# Designing a nanobody against a putative NAD(P)H nitroreductase

The target is a putative NAD(P)H nitroreductase from Bacillales, or possibly one domain of it: MTKHTFSEHVIDVIQERRTIKRFKSDSIPVDTIKELLDVAVWAPNHKMREPWRFLLFAGEGRRKLAEAIAADIGKDNKFESGILHNPIQLLVVMEEDPRQAVWDEDFAAVSALVQNFMLAAWSKGIGTFWVTKPFLYSPKFRKCLGIQPGEKVIGMIYAGYPDVIPESRSRTPVADKLTLIDK

The starting binder is a nanobody (VHH) of 123 residues: QVKLEESGGGSVQAGGSLRLSCAASGHISSVYVMGWFRQVPGKEREGVARIANGDGFTWYADSVRDRFTISQDNAKNTVYLQMNSLKLEDTAIYYCTLENGVTVDGEDTETVWGQGTQVTVSS

Predicted complex (target, then binder):
Amino acid sequence: MTKHTFSEHVIDVIQERRTIKRFKSDSIPVDTIKELLDVAVWAPNHKMREPWRFLLFAGEGRRKLAEAIAADIGKDNKFESGILHNPIQLLVVMEEDPRQAVWDEDFAAVSALVQNFMLAAWSKGIGTFWVTKPFLYSPKFRKCLGIQPGEKVIGMIYAGYPDVIPESRSRTPVADKLTLIDK
Amino acid sequence: QVKLEESGGGSVQAGGSLRLSCAASGHISSVYVMGWFRQVPGKEREGVARIANGDGFTWYADSVRDRFTISQDNAKNTVYLQMNSLKLEDTAIYYCTLENGVTVDGEDTETVWGQGTQVTVSS
Repeated sequence: MTKHTFSEHVIDVIQERRTIKRFKSDSIPVDTIKELLDVAVWAPNHKMREPWRFLLFAGEGRRKLAEAIAADIGKDNKFESGILHNPIQLLVVMEEDPRQAVWDEDFAAVSALVQNFMLAAWSKGIGTFWVTKPFLYSPKFRKCLGIQPGEKVIGMIYAGYPDVIPESRSRTPVADKLTLIDK
Repeated sequence: QVKLEESGGGSVQAGGSLRLSCAASGHISSVYVMGWFRQVPGKEREGVARIANGDGFTWYADSVRDRFTISQDNAKNTVYLQMNSLKLEDTAIYYCTLENGVTVDGEDTETVWGQGTQVTVSS
């Protein structure tokens, strides 16, 4: 029987998580990434459409991702060194629905999944960086990786143990953006 | 203040072999990528081979794949480029590089360049 408790630890993870652009080269077991994804799929998604799938790059498989990027923007591009050094890259792919309202719901669901993944990773000492660069939309990139018509790459996520954890940046107080309507 | 000391260049007949060496010293990050670029006069420089100091993952230009092998001795912060089956088109100035403190987007990567080593392949 699962015991439900409310925990303030999630608040710490949300506030402490940092985007990490510099990783140690230490390996992360593929099973660890799969466990994090098993947590991340608890994102709310309307009618349980689960409009997501994943491509996970590790070890020598990272060469295929580097080749796909190079097919669009050429060899010796600035992303090659990051792929060479970072142990994990994850592509998150959404199945697109032609009805705009469904598309909007599914995009929100996949985005919530990505946030869940990043928070769960942080709770295990794993940093992430969510990349949304133009090459993700390129026909050449998509063909190299078997991204089908009617699919959208929501992002490429680097994952690894942080080498540098940047300092936090402040947020505008919620009061500055909140209108209370209680009368 | 990273310094790169290159060696091993020279002249060789087509079909021959050369081995380039590059030793890095100074303030080297625990995370870096070393390798070689080359430049033929009148052309833009191009990447030849690179190796990450972590798991030793390598990348090669298509023109040298299966003929060149990059390797490293991390204890000495040194990389080697074994160049086999050399062709006339491999004639160039070869520059050792070190990308210190690699970032995933390359934005803050500091690239250190060696002074260059001439490789000349003759028929």

The target site includes helical residues at E60–R63 and F79–H85, the strand residues F129 and Y158, and loops such as K21–S25 and K75–K78. Numbering runs sequentially along each chain, not by an antibody scheme.

Every structure and every effect on binding here comes from computation, not experiment. Each variant carries substitutions in the binder and is compared with the working design, the best so far.

## CDR1 and CDR2 against the target's helices

What does Y32E do in CDR1?

Result: It is predicted to destabilize the complex greatly. Y32 hydrogen-bonds to target H85 through its backbone, which glutamate could also do, so that contact does not explain the loss. The variant has no reliable pose, and the starting sequence remains the working design.

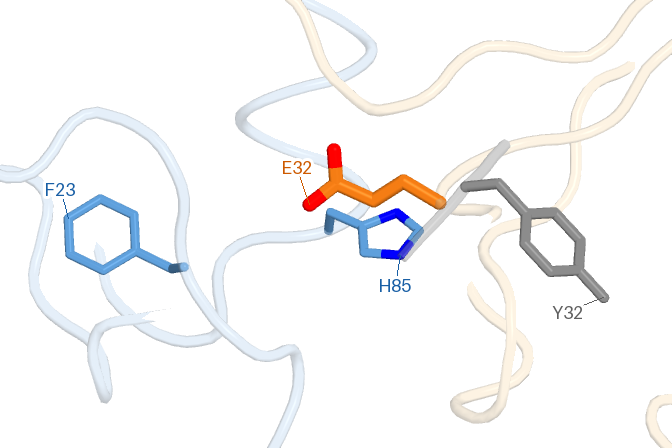
Y32E overlaid on the earlier pose near target F23 and H85, with the old side chain gray, the new one orange and target residues blue. Each close-up shows one of several predicted models, with close polar atoms joined by dashes; the discussion ignores those that don't recur across predictions.

How does R50G affect CDR2?

Result: A large destabilization is predicted. R50 forms salt bridges with target D76 and E80. Glycine offers neither charge nor reach, which probably explains why the variant finds no convincing pose. R50 stays.

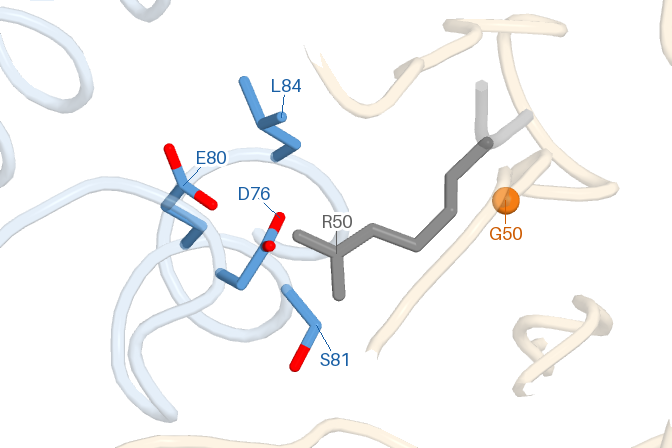
R50G with target D76, E80, S81 and L84.

What happens with V31K + F57R?

Result: The pair is predicted to destabilize the complex severely and is dropped. V31 in CDR1 rests on target H85, and F57 in CDR2 lies against target E60, R62, R63 and L84. A positive charge beside those arginines may be unwelcome, but the pose is uncertain and neither substitution can be blamed alone.

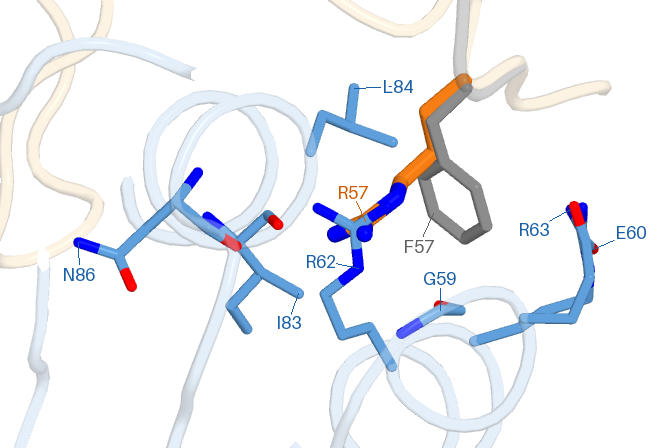
F57R overlaid on the earlier pose, with target E60, R62, R63 and L84.

What follows from D55E in CDR2?

Result: The complex is predicted to be far less stable. D55 forms a salt bridge with target R62. Glutamate keeps the charge but adds a methylene, and no dependable pose emerges, suggesting that size or loop geometry matters here. D55 is retained.

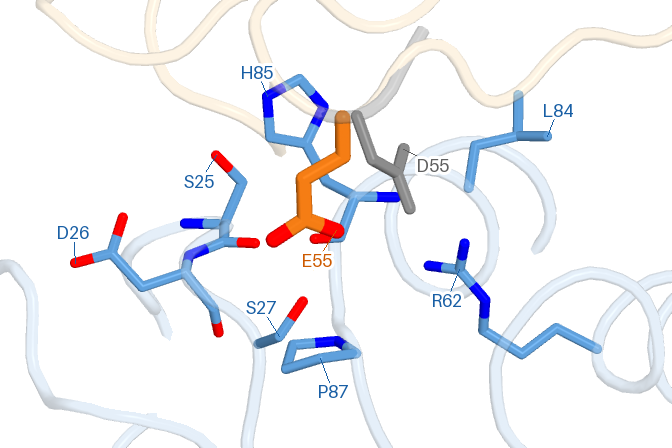
D55E overlaid on the earlier pose, with target S25, R62, L84 and H85.

How does F57N fare?

Result: It is predicted to destabilize the complex sharply, and F57 stays. The phenyl ring covers target L84 and neighboring E60, R62 and R63, whose side chains have nonpolar stems. Small, polar asparagine probably cannot replace that packing, though the variant cannot be placed with confidence.

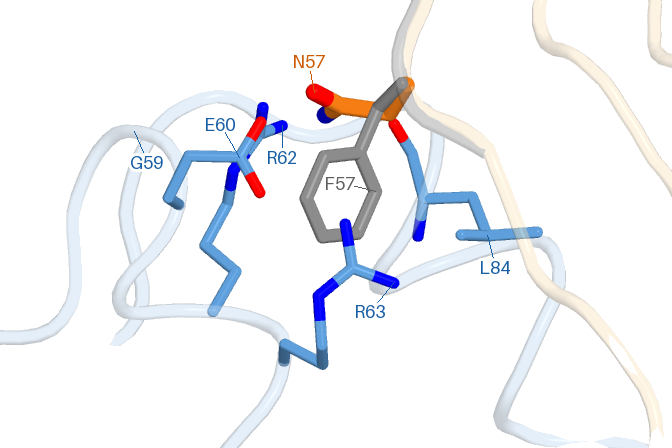
F57N overlaid on the earlier pose, with target E60, R62, R63 and L84.

What is the effect of R50Y?

Result: Strong destabilization is predicted, so R50 is kept. Tyrosine has bulk and can donate a hydrogen bond, but cannot form salt bridges with target D76 and E80. Like glycine, it yields no reliable pose, pointing to a need for positive charge.

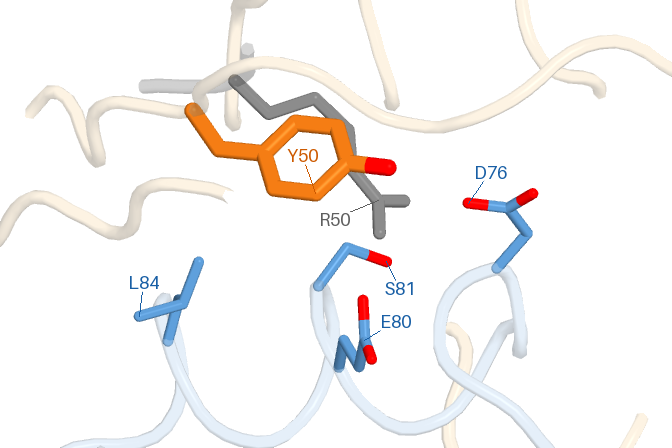
R50Y with target D76, E80, S81 and L84.

Where does F57W lead?

Result: It is predicted to destabilize the complex greatly and is set aside. Tryptophan is aromatic too, yet its placement is unresolved. Together with the asparagine result, this suggests that the surface around target R63 and L84 suits a ring of phenylalanine's size and shape.

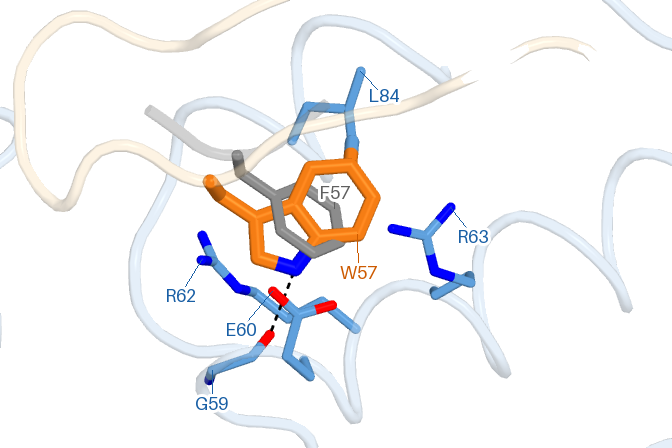
F57W with target E60, R62, R63 and L84.

What does A52E do in CDR2?

Result: The prediction is a much less stable complex, so A52 remains. Its methyl group sits against target L84 and H85. Glutamate would probably crowd this spot and partly bury a charge, although no trustworthy pose confirms it.

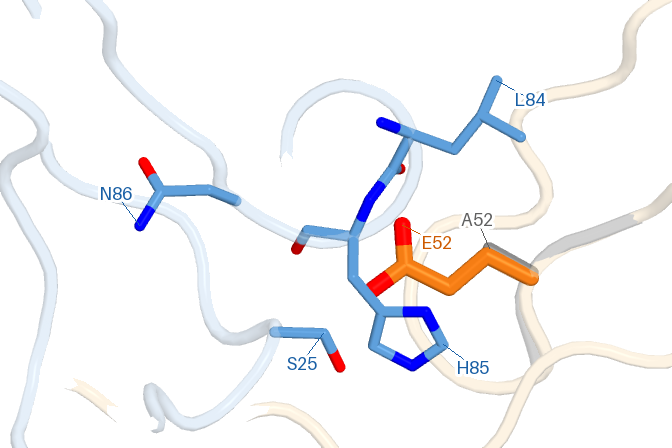
A52E overlaid on the earlier pose, with target S25, L84, H85 and N86.

## CDR2 and CDR3 across the site

How does A52N + T103D perform?

Result: The combination is predicted to destabilize the complex heavily and is discarded. A52 packs against target L84 and H85, while T103 in CDR3 only grazes target K21, R22 and G82. Crowding at position 52 would fit the glutamate result, but the pose is uncertain and the effects cannot be separated.

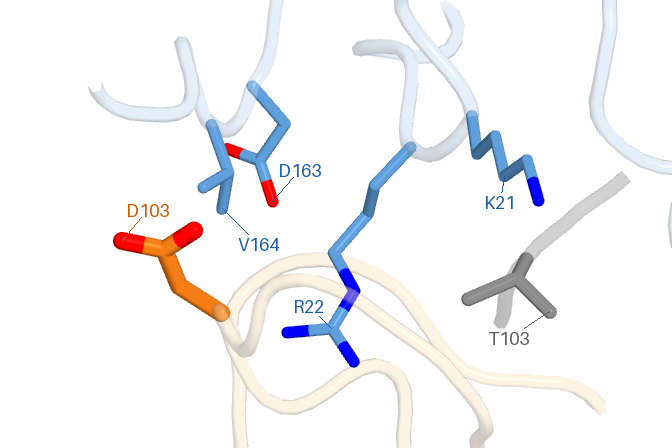
T103D overlaid on the earlier pose, with target K21, R22 and D163.

What happens with T58V in CDR2?

Result: A large loss of stability is predicted, and T58 stays. Its hydrogen bond to target R63 uses the backbone, and valine has nearly the same shape. The contacts do not explain why swapping a hydroxyl for a methyl leaves no credible pose.

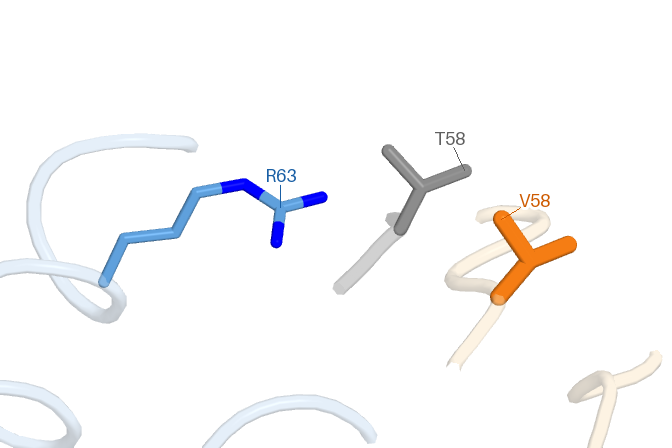
T58V with target R63.

What does V104M do in CDR3?

Result: It is predicted to destabilize the complex severely and is not kept. V104 makes a backbone-to-backbone hydrogen bond with target K21 and nestles among target K21, F23, F129 and Y158. Methionine may be too long for this aromatic pocket, though its position cannot be modelled reliably.

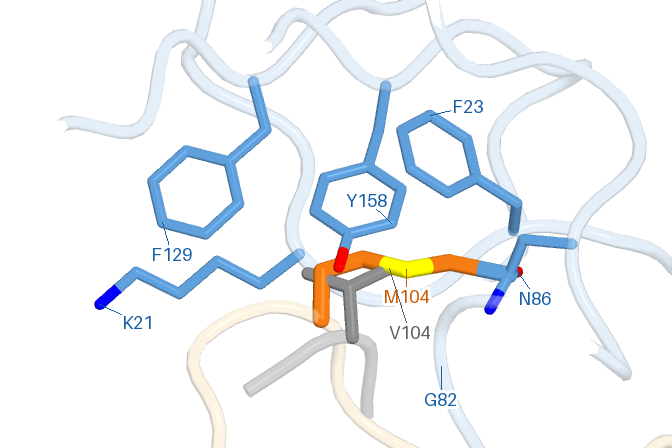
V104M with target K21, F23, F129 and Y158.

How does D55I + F57W fare?

Result: The complex is predicted to be greatly destabilized, and the working design is unchanged. Isoleucine cannot make the salt bridge to target R62, and tryptophan enlarges the ring beside target L84. No firm pose results. F57W is already damaging alone, so the share of D55I is unknown.

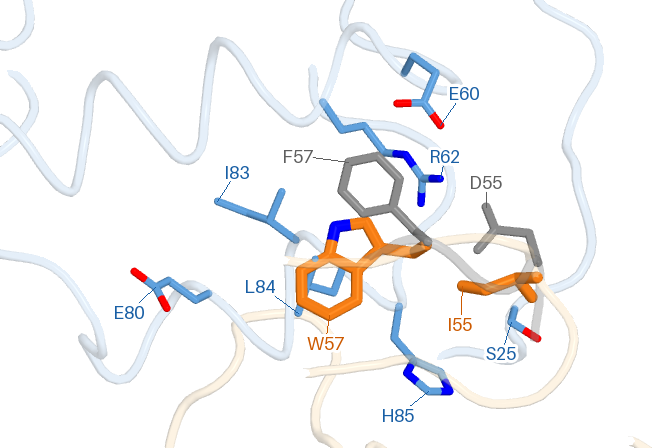
D55I + F57W overlaid on the earlier pose, with target S25, E60, R62 and L84.

## The CDR1 and CDR3 loops

What is the effect of S29E in CDR1?

Result: It is predicted to stabilize the complex. S29 has no consistent contact with the target, whereas E29 forms a salt bridge with target R22. The longer, acidic side chain appears to reach a new partner without sacrificing an existing one. S29E joins the working design.

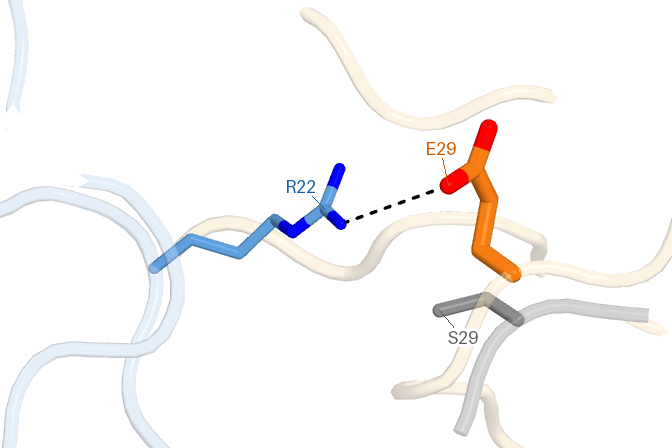
S29E with target R22.

What follows from T111I in CDR3?

Result: A large stabilization is predicted, and T111I is carried forward. Neither threonine nor isoleucine contacts the target steadily. Elsewhere, binder W59 gains a hydrogen bond to target E80 and packing against target S81, while leaving target A66. The benefit is probably indirect, perhaps through the way CDR3 settles against the nanobody.

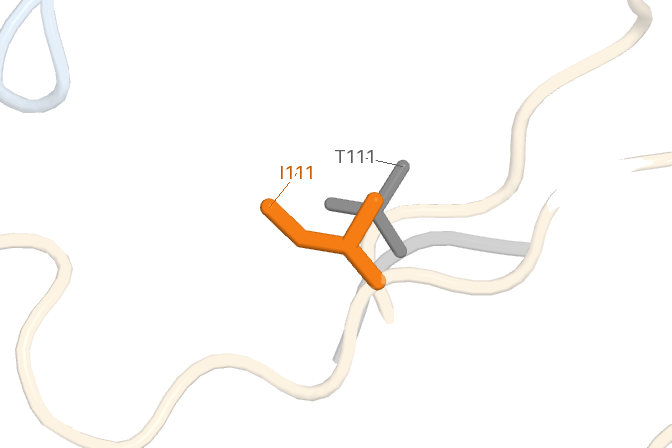
T111I, with no target residue near enough to be drawn.

How does T103S + V104A affect CDR3?

Result: The pair is predicted to stabilize the complex and enters the working design. T103 packs against target K21, whereas S103 only brushes it and target G82. A104 gives up packing on target K21 and N86, but keeps the backbone hydrogen bonds to K21 and Y158 and the packing against F23, F129 and Y158.

Binder V102 now also meets target H85. Binder D105 moves its salt bridge from target K21 to K133 and gains packing on target F79. Smaller side chains may let the loop seat better, consistent with the methionine result, but neither substitution can be credited alone.

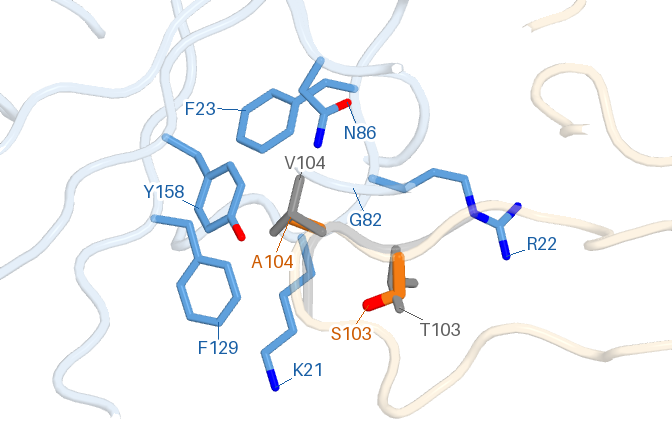
T103S + V104A with target K21, F23, G82, F129 and Y158.

## Around target S25 and H85

What does V33I do in CDR1?

Result: It is predicted to destabilize the complex strongly, so V33 stays. Valine rests on target H85, while isoleucine meets target S81 instead. Binder V31 loses target R22, binder A52 loses H85, and binder W59 loses its hydrogen bond to target E80. The extra carbon seems to shift a closely fitted interface.

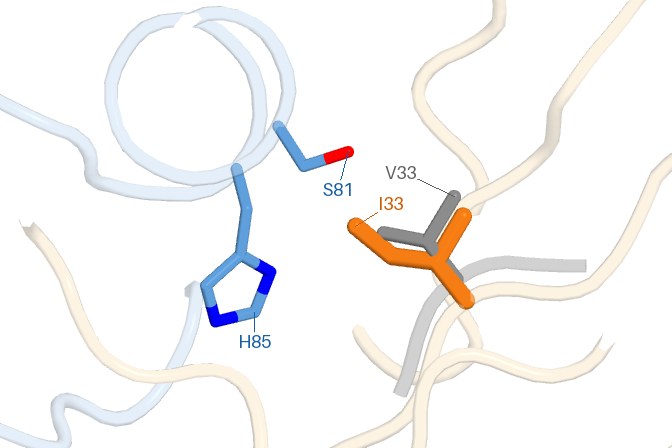
V33I with target S81 and H85.

How does V31L + V33T perform?

Result: The complex is predicted to be far less stable, and both valines remain. L31 keeps contact with target H85 but trades target R22 and D163 for K24. T33 replaces packing on H85 with hydrogen bonds to it and target S81.

The backbones of binder Y32 and G101 gain hydrogen bonds to target H85 and R22, respectively, and binder D55 exchanges its backbone bond to target S25 for a salt bridge with target R62. However, binder W59 loses its hydrogen bond to target E80, and binder D105 leaves target F79. The new polar contacts apparently do not repay the disturbed fit, though neither substitution is tested alone.

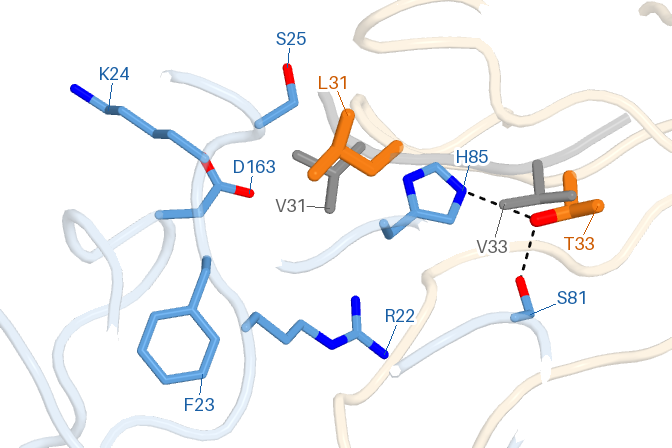
V31L + V33T with target R22, K24, S81, H85 and D163.

What happens with G54K in CDR2?

Result: It is predicted to destabilize the complex greatly and is not adopted. Glycine and lysine both merely skim target S25, yet binder V31 loses target R22, and binder V33 and A52 lose target H85. Glycine may allow a turn geometry that positions these residues.

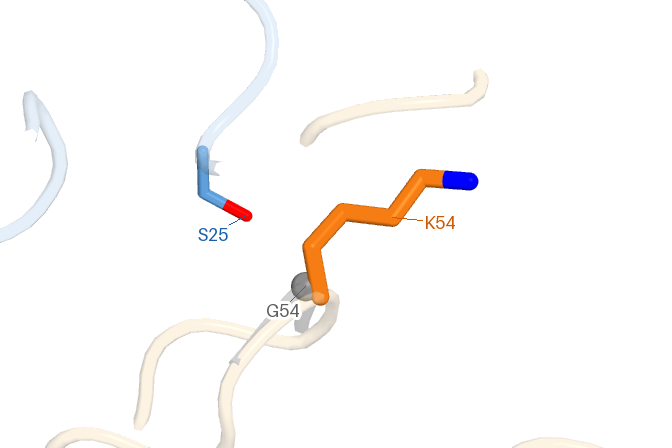
G54K with target S25.

## The whole interface

The best design overall carries S29E + T103S + V104A + T111I. It has a confidently modelled interface and is predicted to form a far more stable complex than the starting nanobody.

Its sequence is: QVKLEESGGGSVQAGGSLRLSCAASGHIESVYVMGWFRQVPGKEREGVARIANGDGFTWYADSVRDRFTISQDNAKNTVYLQMNSLKLEDTAIYYCTLENGVSADGEDTEIVWGQGTQVTVSS

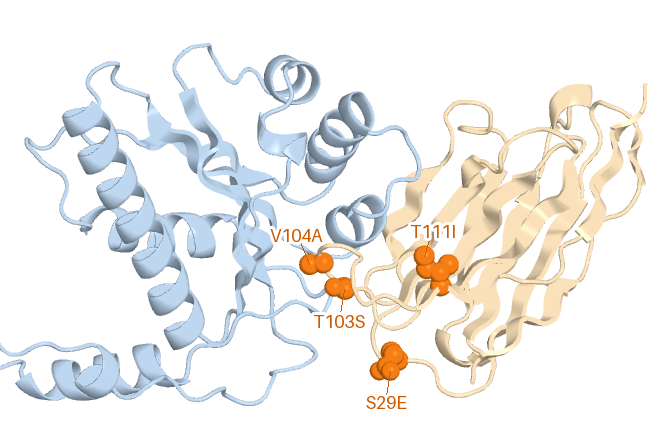
The final complex, with the target pale blue, the binder pale orange and side chains that differ from the start as orange spheres.

The predictions favor a binder that surrounds target H85 with compact nonpolar side chains, here V31, V33, A52 and V102. They favor phenylalanine at binder position 57 against target R63 and L84, with binder W59 beside target E80 and S81. A small residue at position 104 suits the target's F23, F129 and Y158 pocket while its backbone pairs with target K21.

Charges are favored where they meet a partner: binder R50 with target D76 and E80, and binder E29 with target R22. In the final model, binder D62, D105 and E107 also pair with target K75, K133 and K78, respectively. Away from direct contact, isoleucine is preferred to threonine at binder position 111.

The predictions argue against added bulk at binder positions 33, 52, 54 and 104, against removing the charge of R50, and against exchanging F57 for a polar or larger side chain. They also favor leaving binder Y32, D55 and T58 alone, since even a residue that binds through its backbone may not tolerate substitution.